# Antibody Fv variants against nitrogen regulatory protein P-II

The starting design is an antibody Fv modelled against a largely helical surface of nitrogen regulatory protein P-II from Novosphingobium, with the heavy chain making most of the contact. All structures here are predicted, and each binding outcome is computed from them rather than measured.

Target sequence: MIQTFTRKRIDILVDAPLTDWLVEKARQAGIPHHSLLPVHSGEGRSGTWRDDDGFGSVAKRMFVAVSNEEKVGHLLELLAPRIETHGLVITVYDVEVIRGERF

Starting design: VH: EVQLVESGGGLVKPGGSLRLSCAASGFTFSYSGMHWVRQTPEKRLEWVATIQSDSEFKYFPDSVKGRFTISRDNAKNSLYLQMNSLRAEDTAVYYCARVRYSLKRGRYPGTDVWGQGTTVTVSS VL: DIVMTQTPLSLSVTPGQPASISCKSSQRLRSVFTNNALNWYLQKPGQSPQLLIYYASRRFSGVPDRFSGSGSGTDFTLKISRVEAEDVGVYYCMQDVNGRLTFGGGTKVEIK

Modelled complex:
Amino acid sequence: MIQTFTRKRIDILVDAPLTDWLVEKARQAGIPHHSLLPVHSGEGRSGTWRDDDGFGSVAKRMFVAVSNEEKVGHLLELLAPRIETHGLVITVYDVEVIRGERF
Amino acid sequence: EVQLVESGGGLVKPGGSLRLSCAASGFTFSYSGMHWVRQTPEKRLEWVATIQSDSEFKYFPDSVKGRFTISRDNAKNSLYLQMNSLRAEDTAVYYCARVRYSLKRGRYPGTDVWGQGTTVTVSS
Amino acid sequence: DIVMTQTPLSLSVTPGQPASISCKSSQRLRSVFTNNALNWYLQKPGQSPQLLIYYASRRFSGVPDRFSGSGSGTDFTLKISRVEAEDVGVYYCMQDVNGRLTFGGGTKVEIK
Repeated sequence: MIQTFTRKRIDILVDAPLTDWLVEKARQAGIPHHSLLPVHSGEGRSGTWRDDDGFGSVAKRMFVAVSNEEKVGHLLELLAPRIETHGLVITVYDVEVIRGERF
Repeated sequence: EVQLVESGGGLVKPGGSLRLSCAASGFTFSYSGMHWVRQTPEKRLEWVATIQSDSEFKYFPDSVKGRFTISRDNAKNSLYLQMNSLRAEDTAVYYCARVRYSLKRGRYPGTDVWGQGTTVTVSS
Repeated sequence: DIVMTQTPLSLSVTPGQPASISCKSSQRLRSVFTNNALNWYLQKPGQSPQLLIYYASRRFSGVPDRFSGSGSGTDFTLKISRVEAEDVGVYYCMQDVNGRLTFGGGTKVEIK
């Protein structure tokens, strides 16, 4: 039987030029480790985007991190004033992790 | 035992200045946004300032904007309100209040803990 | 600014009887954390405000279950199912849509 541990995963869709800012906020919240995933294309309430055109749209990245509830809460507090202005799309959910001591 | 303790209140003439302090203990102060909220002699509650945990954002209502400044020292677990150009309508009990958000049900529901208050009286 | 209108201004309640307080906002109370960014506070005589209800309907830790909150959109209600002597004080609703707080005018609850 494989034993797992419950942690929080936070995914943040963000404009590519803002990724350094987001990573720094995550470090301040105690979340130094993350993945940045390219986003080929998408559609939201404000329209569509593609990573390869630059015409009136901005490439997006998906910031992905696994952490605990307190640190994710701190990151959300730091981001809150910018969520609307920076168009952040944030999802947070429980995940089961293997090797829970690493998170 | 989360505690917030305000100090620095007193009597001041119109046009004068005061600096309020709020000492925090029993929680990770650097993870929390903070408010200053005042209660008038008529028992109305009025928000006067907000500061983010890293001081990047500071917010004020128009009634005090330009006259009040907010700051924090996370190393000293301290929050400050500098009040300048004081007016009679600034007479109130001033509270600091902590802001935390948490995904854990019921732990940190936003503005949850208030200090005991410090009294500011502005009169001739 | 979001205007919070609280009624009644005062209540005089026989011990053990229910009480109900209304709070209406000038716009919907949606924040990045909740669709119901409405808190209820009790200020007992000589004390600072204490949190009772957050997100319109969730009881804060240690708050007795005789307190309940309801409502959504712009109309919110705090109910006390059986008023006790320790419930005396002034009740305030508060919105926190974006860190710019506004409060209802308060409802004084007394025992008669």

Binder residues carry H: for the heavy chain or L: for the light chain, and target residues have no prefix. Numbering is sequential along each chain and follows no antibody scheme.

In CDR-H2, H:Gln52 hydrogen-bonds to the backbone of Glu77 and Leu78, and H:Ser53 bonds to His74 and Glu77. H:Asp54 and H:Glu56 both form salt bridges with Lys25, and H:Phe57 lies against Pro81 and Arg82. From CDR-H1, H:Tyr31 covers Glu70 and His74. In CDR-H3, H:Leu103 sits among Lys8, Glu69, Val72, Leu76 and Val92, while H:Lys104 meets Glu69. The light chain sets L:Val32 against Ile83 and L:Phe33 against Ala80.

Each candidate makes one change to the parent, the best design up to that point.

## Candidate 1: H:Asp54Ser

H:Asp54Ser is predicted to boost binding greatly, and the candidate becomes the parent. The aspartate pairs with Lys25 and rests on Leu78, whereas serine only grazes Leu78. Elsewhere, H:Tyr101 gains contact with Gly73, while H:Gly33 loses its backbone bond to Glu77, H:Gln52 its contact with Pro81, and H:Glu56 its salt bridge with Arg82.

These contacts do not explain so large a gain. One possibility is that a carboxylate beside Leu78 costs more to strip of water than its salt bridge returns.

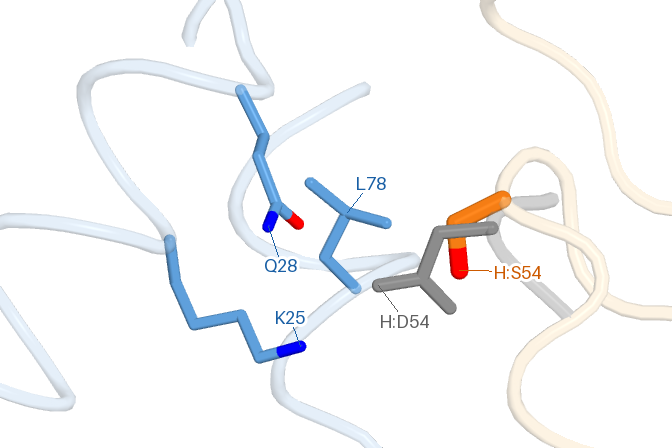
H:Asp54Ser near Lys25, Gln28 and Leu78, with the old side chain gray, the new one orange and target residues blue. Only one of the repeated predictions is pictured each time, with dashes for its possible hydrogen bonds; the description keeps to bonds found in a majority of the models.

## Candidate 2: H:Glu56Arg

With H:Glu56Arg, computed binding goes down sharply, so glutamate stays. In the parent, this CDR-H2 residue forms the remaining salt bridge to Lys25. The arginine variant cannot be placed reliably on the target, but the likely problem is that a positive charge now faces the lysine.

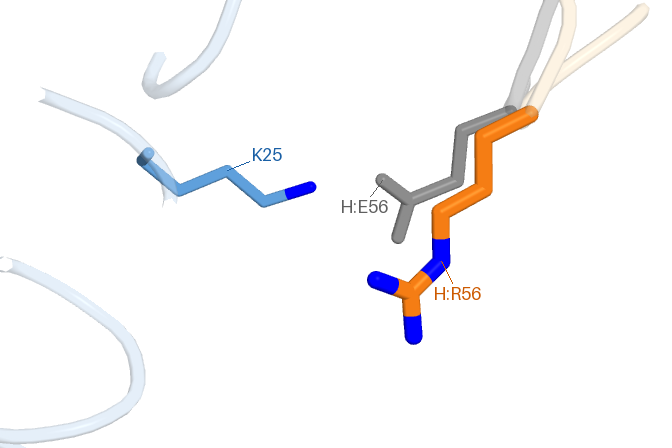
H:Glu56Arg beside Lys25, with the variant laid onto the parent's pose.

## Candidate 3: H:Ser53Gly

H:Ser53Gly underperforms in silico by a wide margin and is dropped. The serine hydrogen-bonds to His74 and Glu77, and its backbone also bonds to Glu77. No dependable pose emerges for the variant. Glycine removes the hydroxyl and may also loosen CDR-H2.

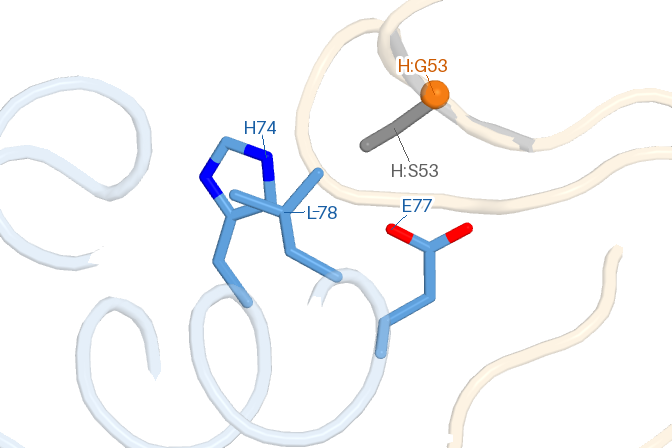
H:Ser53Gly overlaid on the parent's pose, with His74, Glu77 and Leu78.

## Candidate 4: H:Leu103Phe

Predicted affinity is about the same with H:Leu103Phe, and the parent stands. Leucine contacts Glu69, Val72 and Leu76, with backbone hydrogen bonds to Lys8 and Glu69. Phenylalanine lies against Lys8, Leu76 and Val92 and keeps the bond to Glu69. The larger ring seems to exchange one set of contacts for another of similar worth.

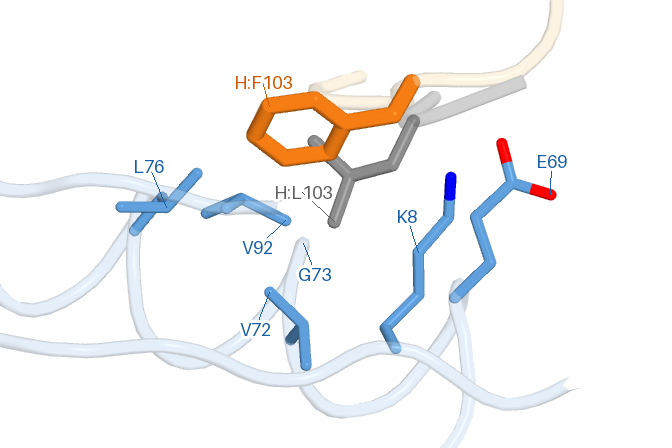
H:Leu103Phe among Lys8, Glu69, Val72, Gly73, Leu76 and Val92.

## Candidate 5: H:Gln52Thr

H:Gln52Thr is expected to reduce affinity severely and is not kept. Glutamine reaches the backbone of Glu77 and Leu78 with its amide and also leans on Leu78. The variant's placement is uncertain. Threonine is probably too short to make those hydrogen bonds, on which this parent appears to depend.

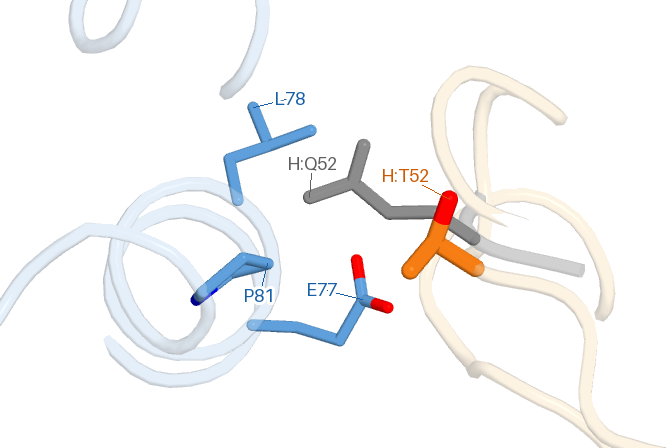
H:Gln52Thr with Glu77, Leu78 and Pro81.

## Candidate 6: H:Phe57Tyr

Predicted affinity is lower with H:Phe57Tyr, so phenylalanine remains. The original ring covers Pro81 and Arg82, but tyrosine keeps only Pro81, and the backbone bond from H:Ser30 to His74 also disappears. In this parent, accommodating the hydroxyl may shift the ring off Arg82.

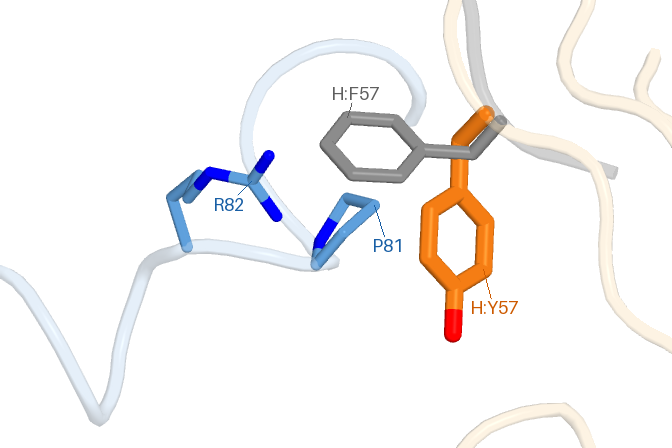
H:Phe57Tyr next to Pro81 and Arg82.

## Candidate 7: H:Gly33Ser

H:Gly33Ser outperforms the parent in silico and is carried forward with H:Ser54. Glycine at this CDR-H1 position hardly meets Glu77, whereas serine sits against it and forms a hydrogen bond. A small hydroxyl donor suits a glutamate, and the new bond plausibly outweighs the accompanying loss of the H:Ser30 backbone bond to His74.

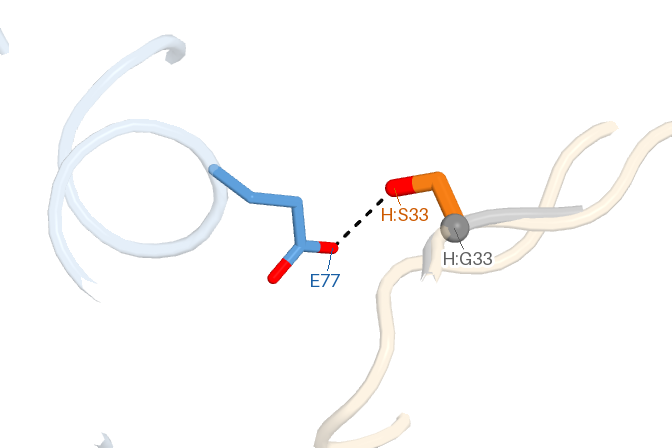
H:Gly33Ser beside Glu77.

## Candidate 8: H:Thr28Ile

Computed binding holds level with H:Thr28Ile, and the parent is retained. Threonine, in CDR-H1, hydrogen-bonds to Glu70, while isoleucine has no hydroxyl and only brushes that residue. The bond apparently adds little, perhaps because water can replace it.

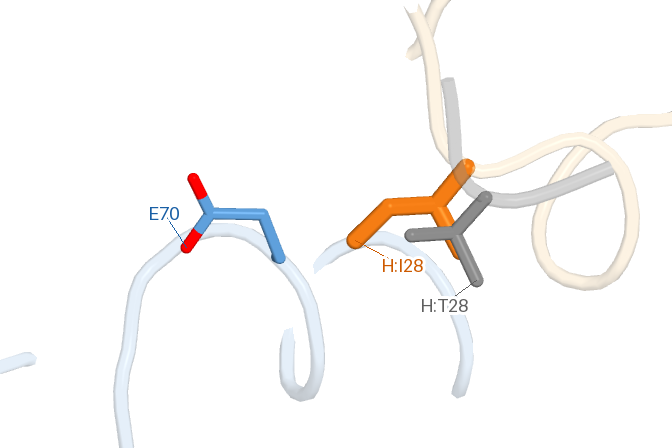
H:Thr28Ile beside Glu70.

## Candidate 9: H:Tyr101Leu

H:Tyr101Leu performs much like the parent in silico and is not adopted. Tyrosine in CDR-H3 lies over Gly73 and Glu77, and leucine over Leu76 and Glu77. Either side chain seems able to cover this helical stretch, which suggests that neither the ring nor its hydroxyl is essential.

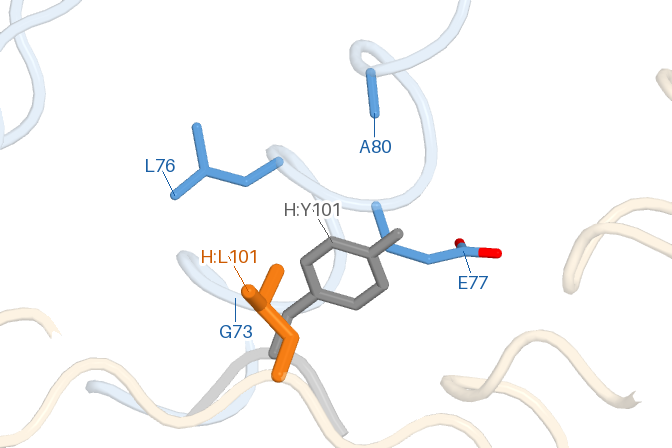
H:Tyr101Leu with Gly73, Leu76, Glu77 and Ala80.

## Candidate 10: L:Asn35Gly

L:Asn35Gly is predicted to diminish binding, so asparagine stays. Neither residue holds a consistent contact with the target, and L:Phe33 even gains contact with Ile83, so the contacts leave the decline unexplained. Glycine might make CDR-L1 less well ordered.

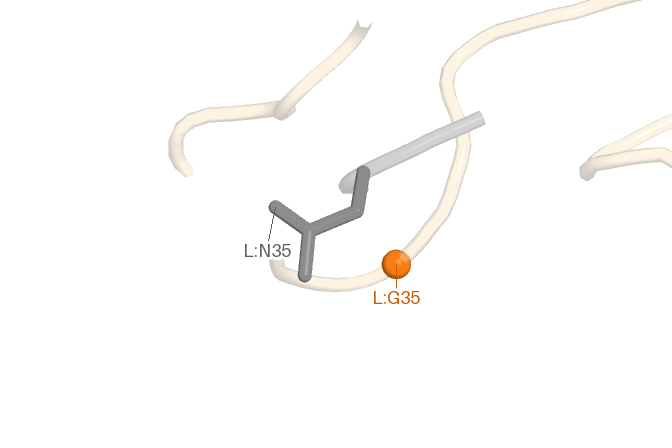
L:Asn35Gly, with no target residue near enough to draw.

## Candidate 11: H:Leu103Ser

H:Leu103Ser leaves predicted affinity essentially unchanged, and leucine is kept. In this parent, leucine touches Glu69, Val72 and Leu76, while serine touches Lys8 and Val72. With both a small polar residue and a large aromatic one tolerated, side-chain identity appears to matter little here, despite the many neighbors.

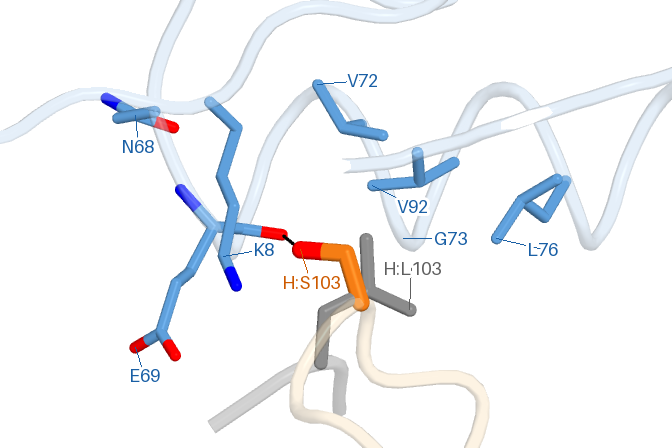
H:Leu103Ser amid Lys8, Asn68, Glu69, Val72, Gly73, Leu76 and Val92.

## Candidate 12: H:Gln52Thr

On the parent that now carries H:Ser33, H:Gln52Thr sends computed binding far down and is set aside. Glutamine's hydrogen bonds to the backbone of Glu77 and Leu78 vanish, along with its packing against Leu78, leaving threonine in marginal contact with Glu77. The added bond from H:Ser33 does not seem to compensate.

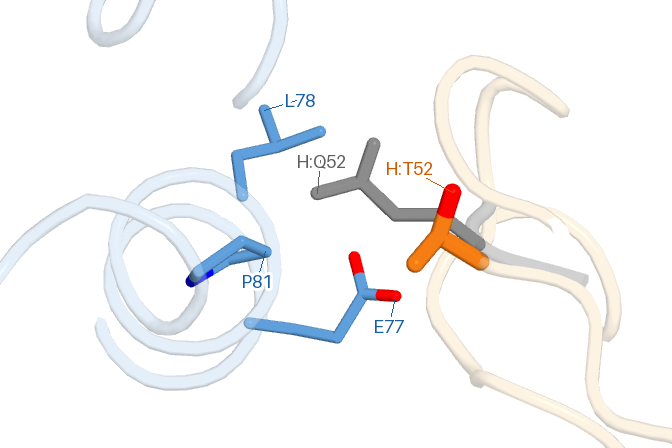
H:Gln52Thr near Glu77, Leu78 and Pro81.

## Candidate 13: H:Arg107Ile

H:Arg107Ile is expected to enhance affinity, and it joins H:Ser33 and H:Ser54 in the new parent. The CDR-H3 arginine has no lasting target contact, but isoleucine settles against Leu76 on a helix and Val92 on a strand. H:Tyr101 also gains Leu76, and L:Phe33 gains Ile83. A branched aliphatic side chain probably suits this nonpolar patch better than a long charged one and may help other residues seat.

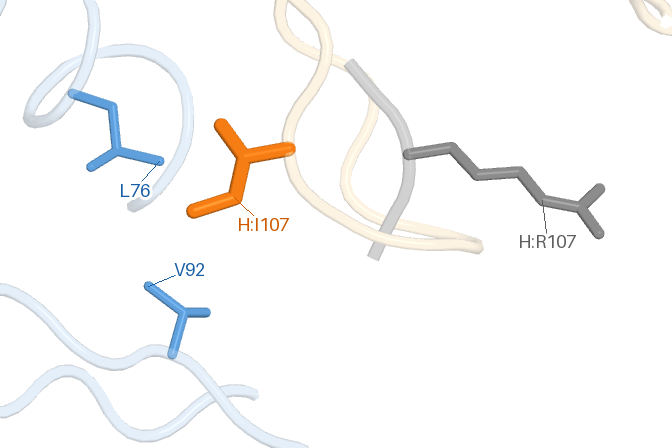
H:Arg107Ile with Leu76 and Val92, the old binder laid onto the new pose.

## Candidate 14: H:Phe57Tyr

On this parent, H:Phe57Tyr makes no appreciable difference to computed binding, and phenylalanine stays. Tyrosine now preserves the contacts with Pro81 and Arg82 and adds a hydrogen bond to Arg82. Holding on to Arg82 may be why the penalty of candidate 6 is absent, though the new bond brings no net benefit.

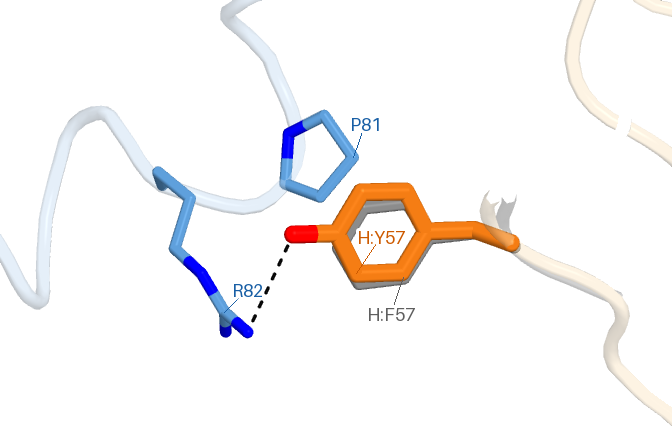
H:Phe57Tyr alongside Pro81 and Arg82.

## Candidate 15: H:Gln52Thr

With H:Ile107 in place, H:Gln52Thr roughly matches the parent in silico, and glutamine is retained. As in candidate 12, threonine gives up the bonds to the Glu77 and Leu78 backbone and scarcely reaches Glu77, so local contacts do not explain the milder result. The two parents differ only by H:Arg107Ile, suggesting that better CDR-H3 packing makes the interface less reliant on H:Gln52.

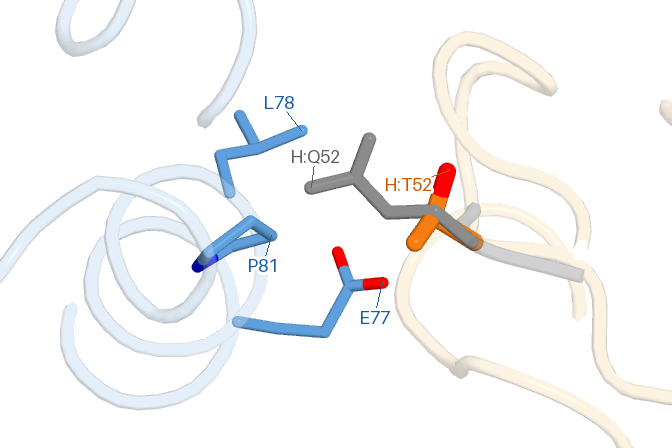
H:Gln52Thr shown with Glu77, Leu78 and Pro81.

## Candidate 16: H:Ile107Phe

Computed binding goes down with H:Ile107Phe, and the change is discarded. Isoleucine spans Leu76 and Val92, whereas phenylalanine meets only Leu76. Both are hydrophobic, so shape is the likely difference: the flat, larger ring may be unable to fit against both residues.

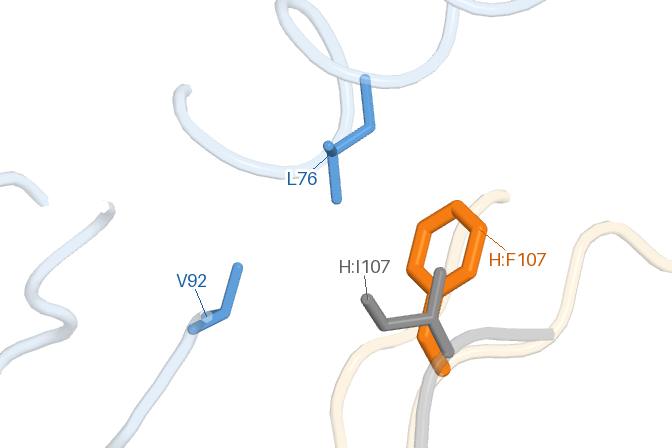
H:Ile107Phe near Leu76 and Val92.

## Candidate 17: H:Ser30His

Predicted affinity stays about where it is with H:Ser30His, so the parent remains. Serine in CDR-H1 only skims His74, while histidine hydrogen-bonds to it through the binder backbone. The imidazole itself gains no evident contact, which may be why the change adds nothing.

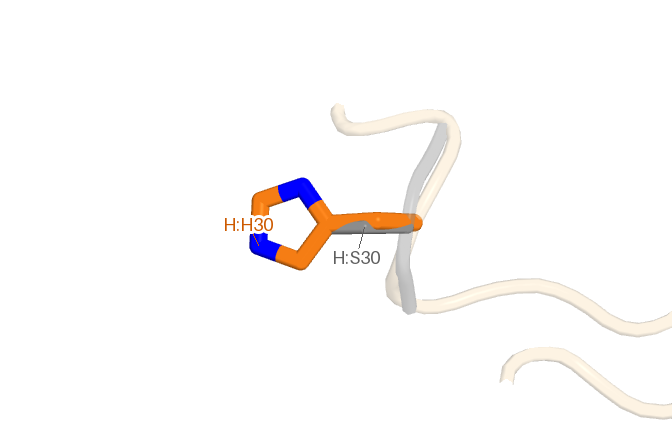
H:Ser30His, with no target residue within drawing range.

## The final design

The best design overall is candidate 13, which carries H:Gly33Ser, H:Asp54Ser and H:Arg107Ile. It far outperforms the starting design in silico, and its interface is predicted with confidence.

Final design: VH: EVQLVESGGGLVKPGGSLRLSCAASGFTFSYSSMHWVRQTPEKRLEWVATIQSSSEFKYFPDSVKGRFTISRDNAKNSLYLQMNSLRAEDTAVYYCARVRYSLKRGIYPGTDVWGQGTTVTVSS VL: DIVMTQTPLSLSVTPGQPASISCKSSQRLRSVFTNNALNWYLQKPGQSPQLLIYYASRRFSGVPDRFSGSGSGTDFTLKISRVEAEDVGVYYCMQDVNGRLTFGGGTKVEIK

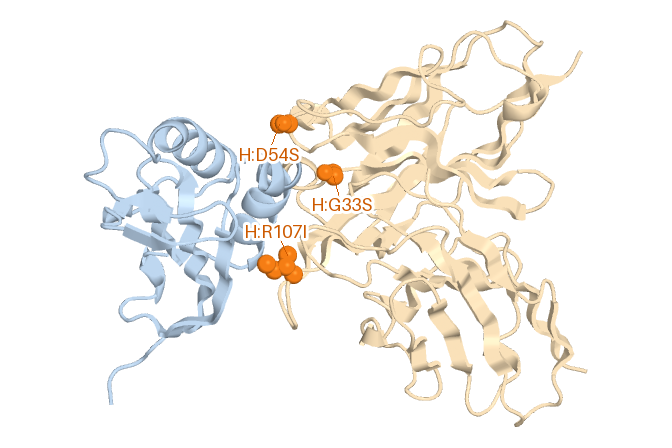
The final complex, with the target pale blue, the binder pale orange and the side chains from H:Gly33Ser, H:Asp54Ser and H:Arg107Ile as orange spheres.

## What this target wants from a binder

The predictions favor small hydrogen-bond donors around Glu77, supplied by H:Ser33 and by H:Ser53, which also engages His74. They favor glutamine at H:52, long enough to reach the backbone of Glu77 and Leu78, although threonine is tolerated once H:Ile107 is present. Near Lys25, they prefer glutamate at H:56 together with a neutral serine at H:54.

On the nonpolar surfaces, they favor a branched aliphatic residue at H:107 across Leu76 and Val92, and phenylalanine at H:57 over Pro81 and Arg82, where tyrosine is at best equal. L:Val32 and L:Phe33 cover Ile83 and Ala80 in the model, but their contribution is untested. Positions H:28, H:30, H:101 and H:103 accept the alternatives tried.

The predictions argue against aspartate at H:54, arginine at H:56, arginine or phenylalanine at H:107, and glycine at H:53 or L:35. An extra salt bridge or hydrogen bond does not by itself ensure higher predicted affinity.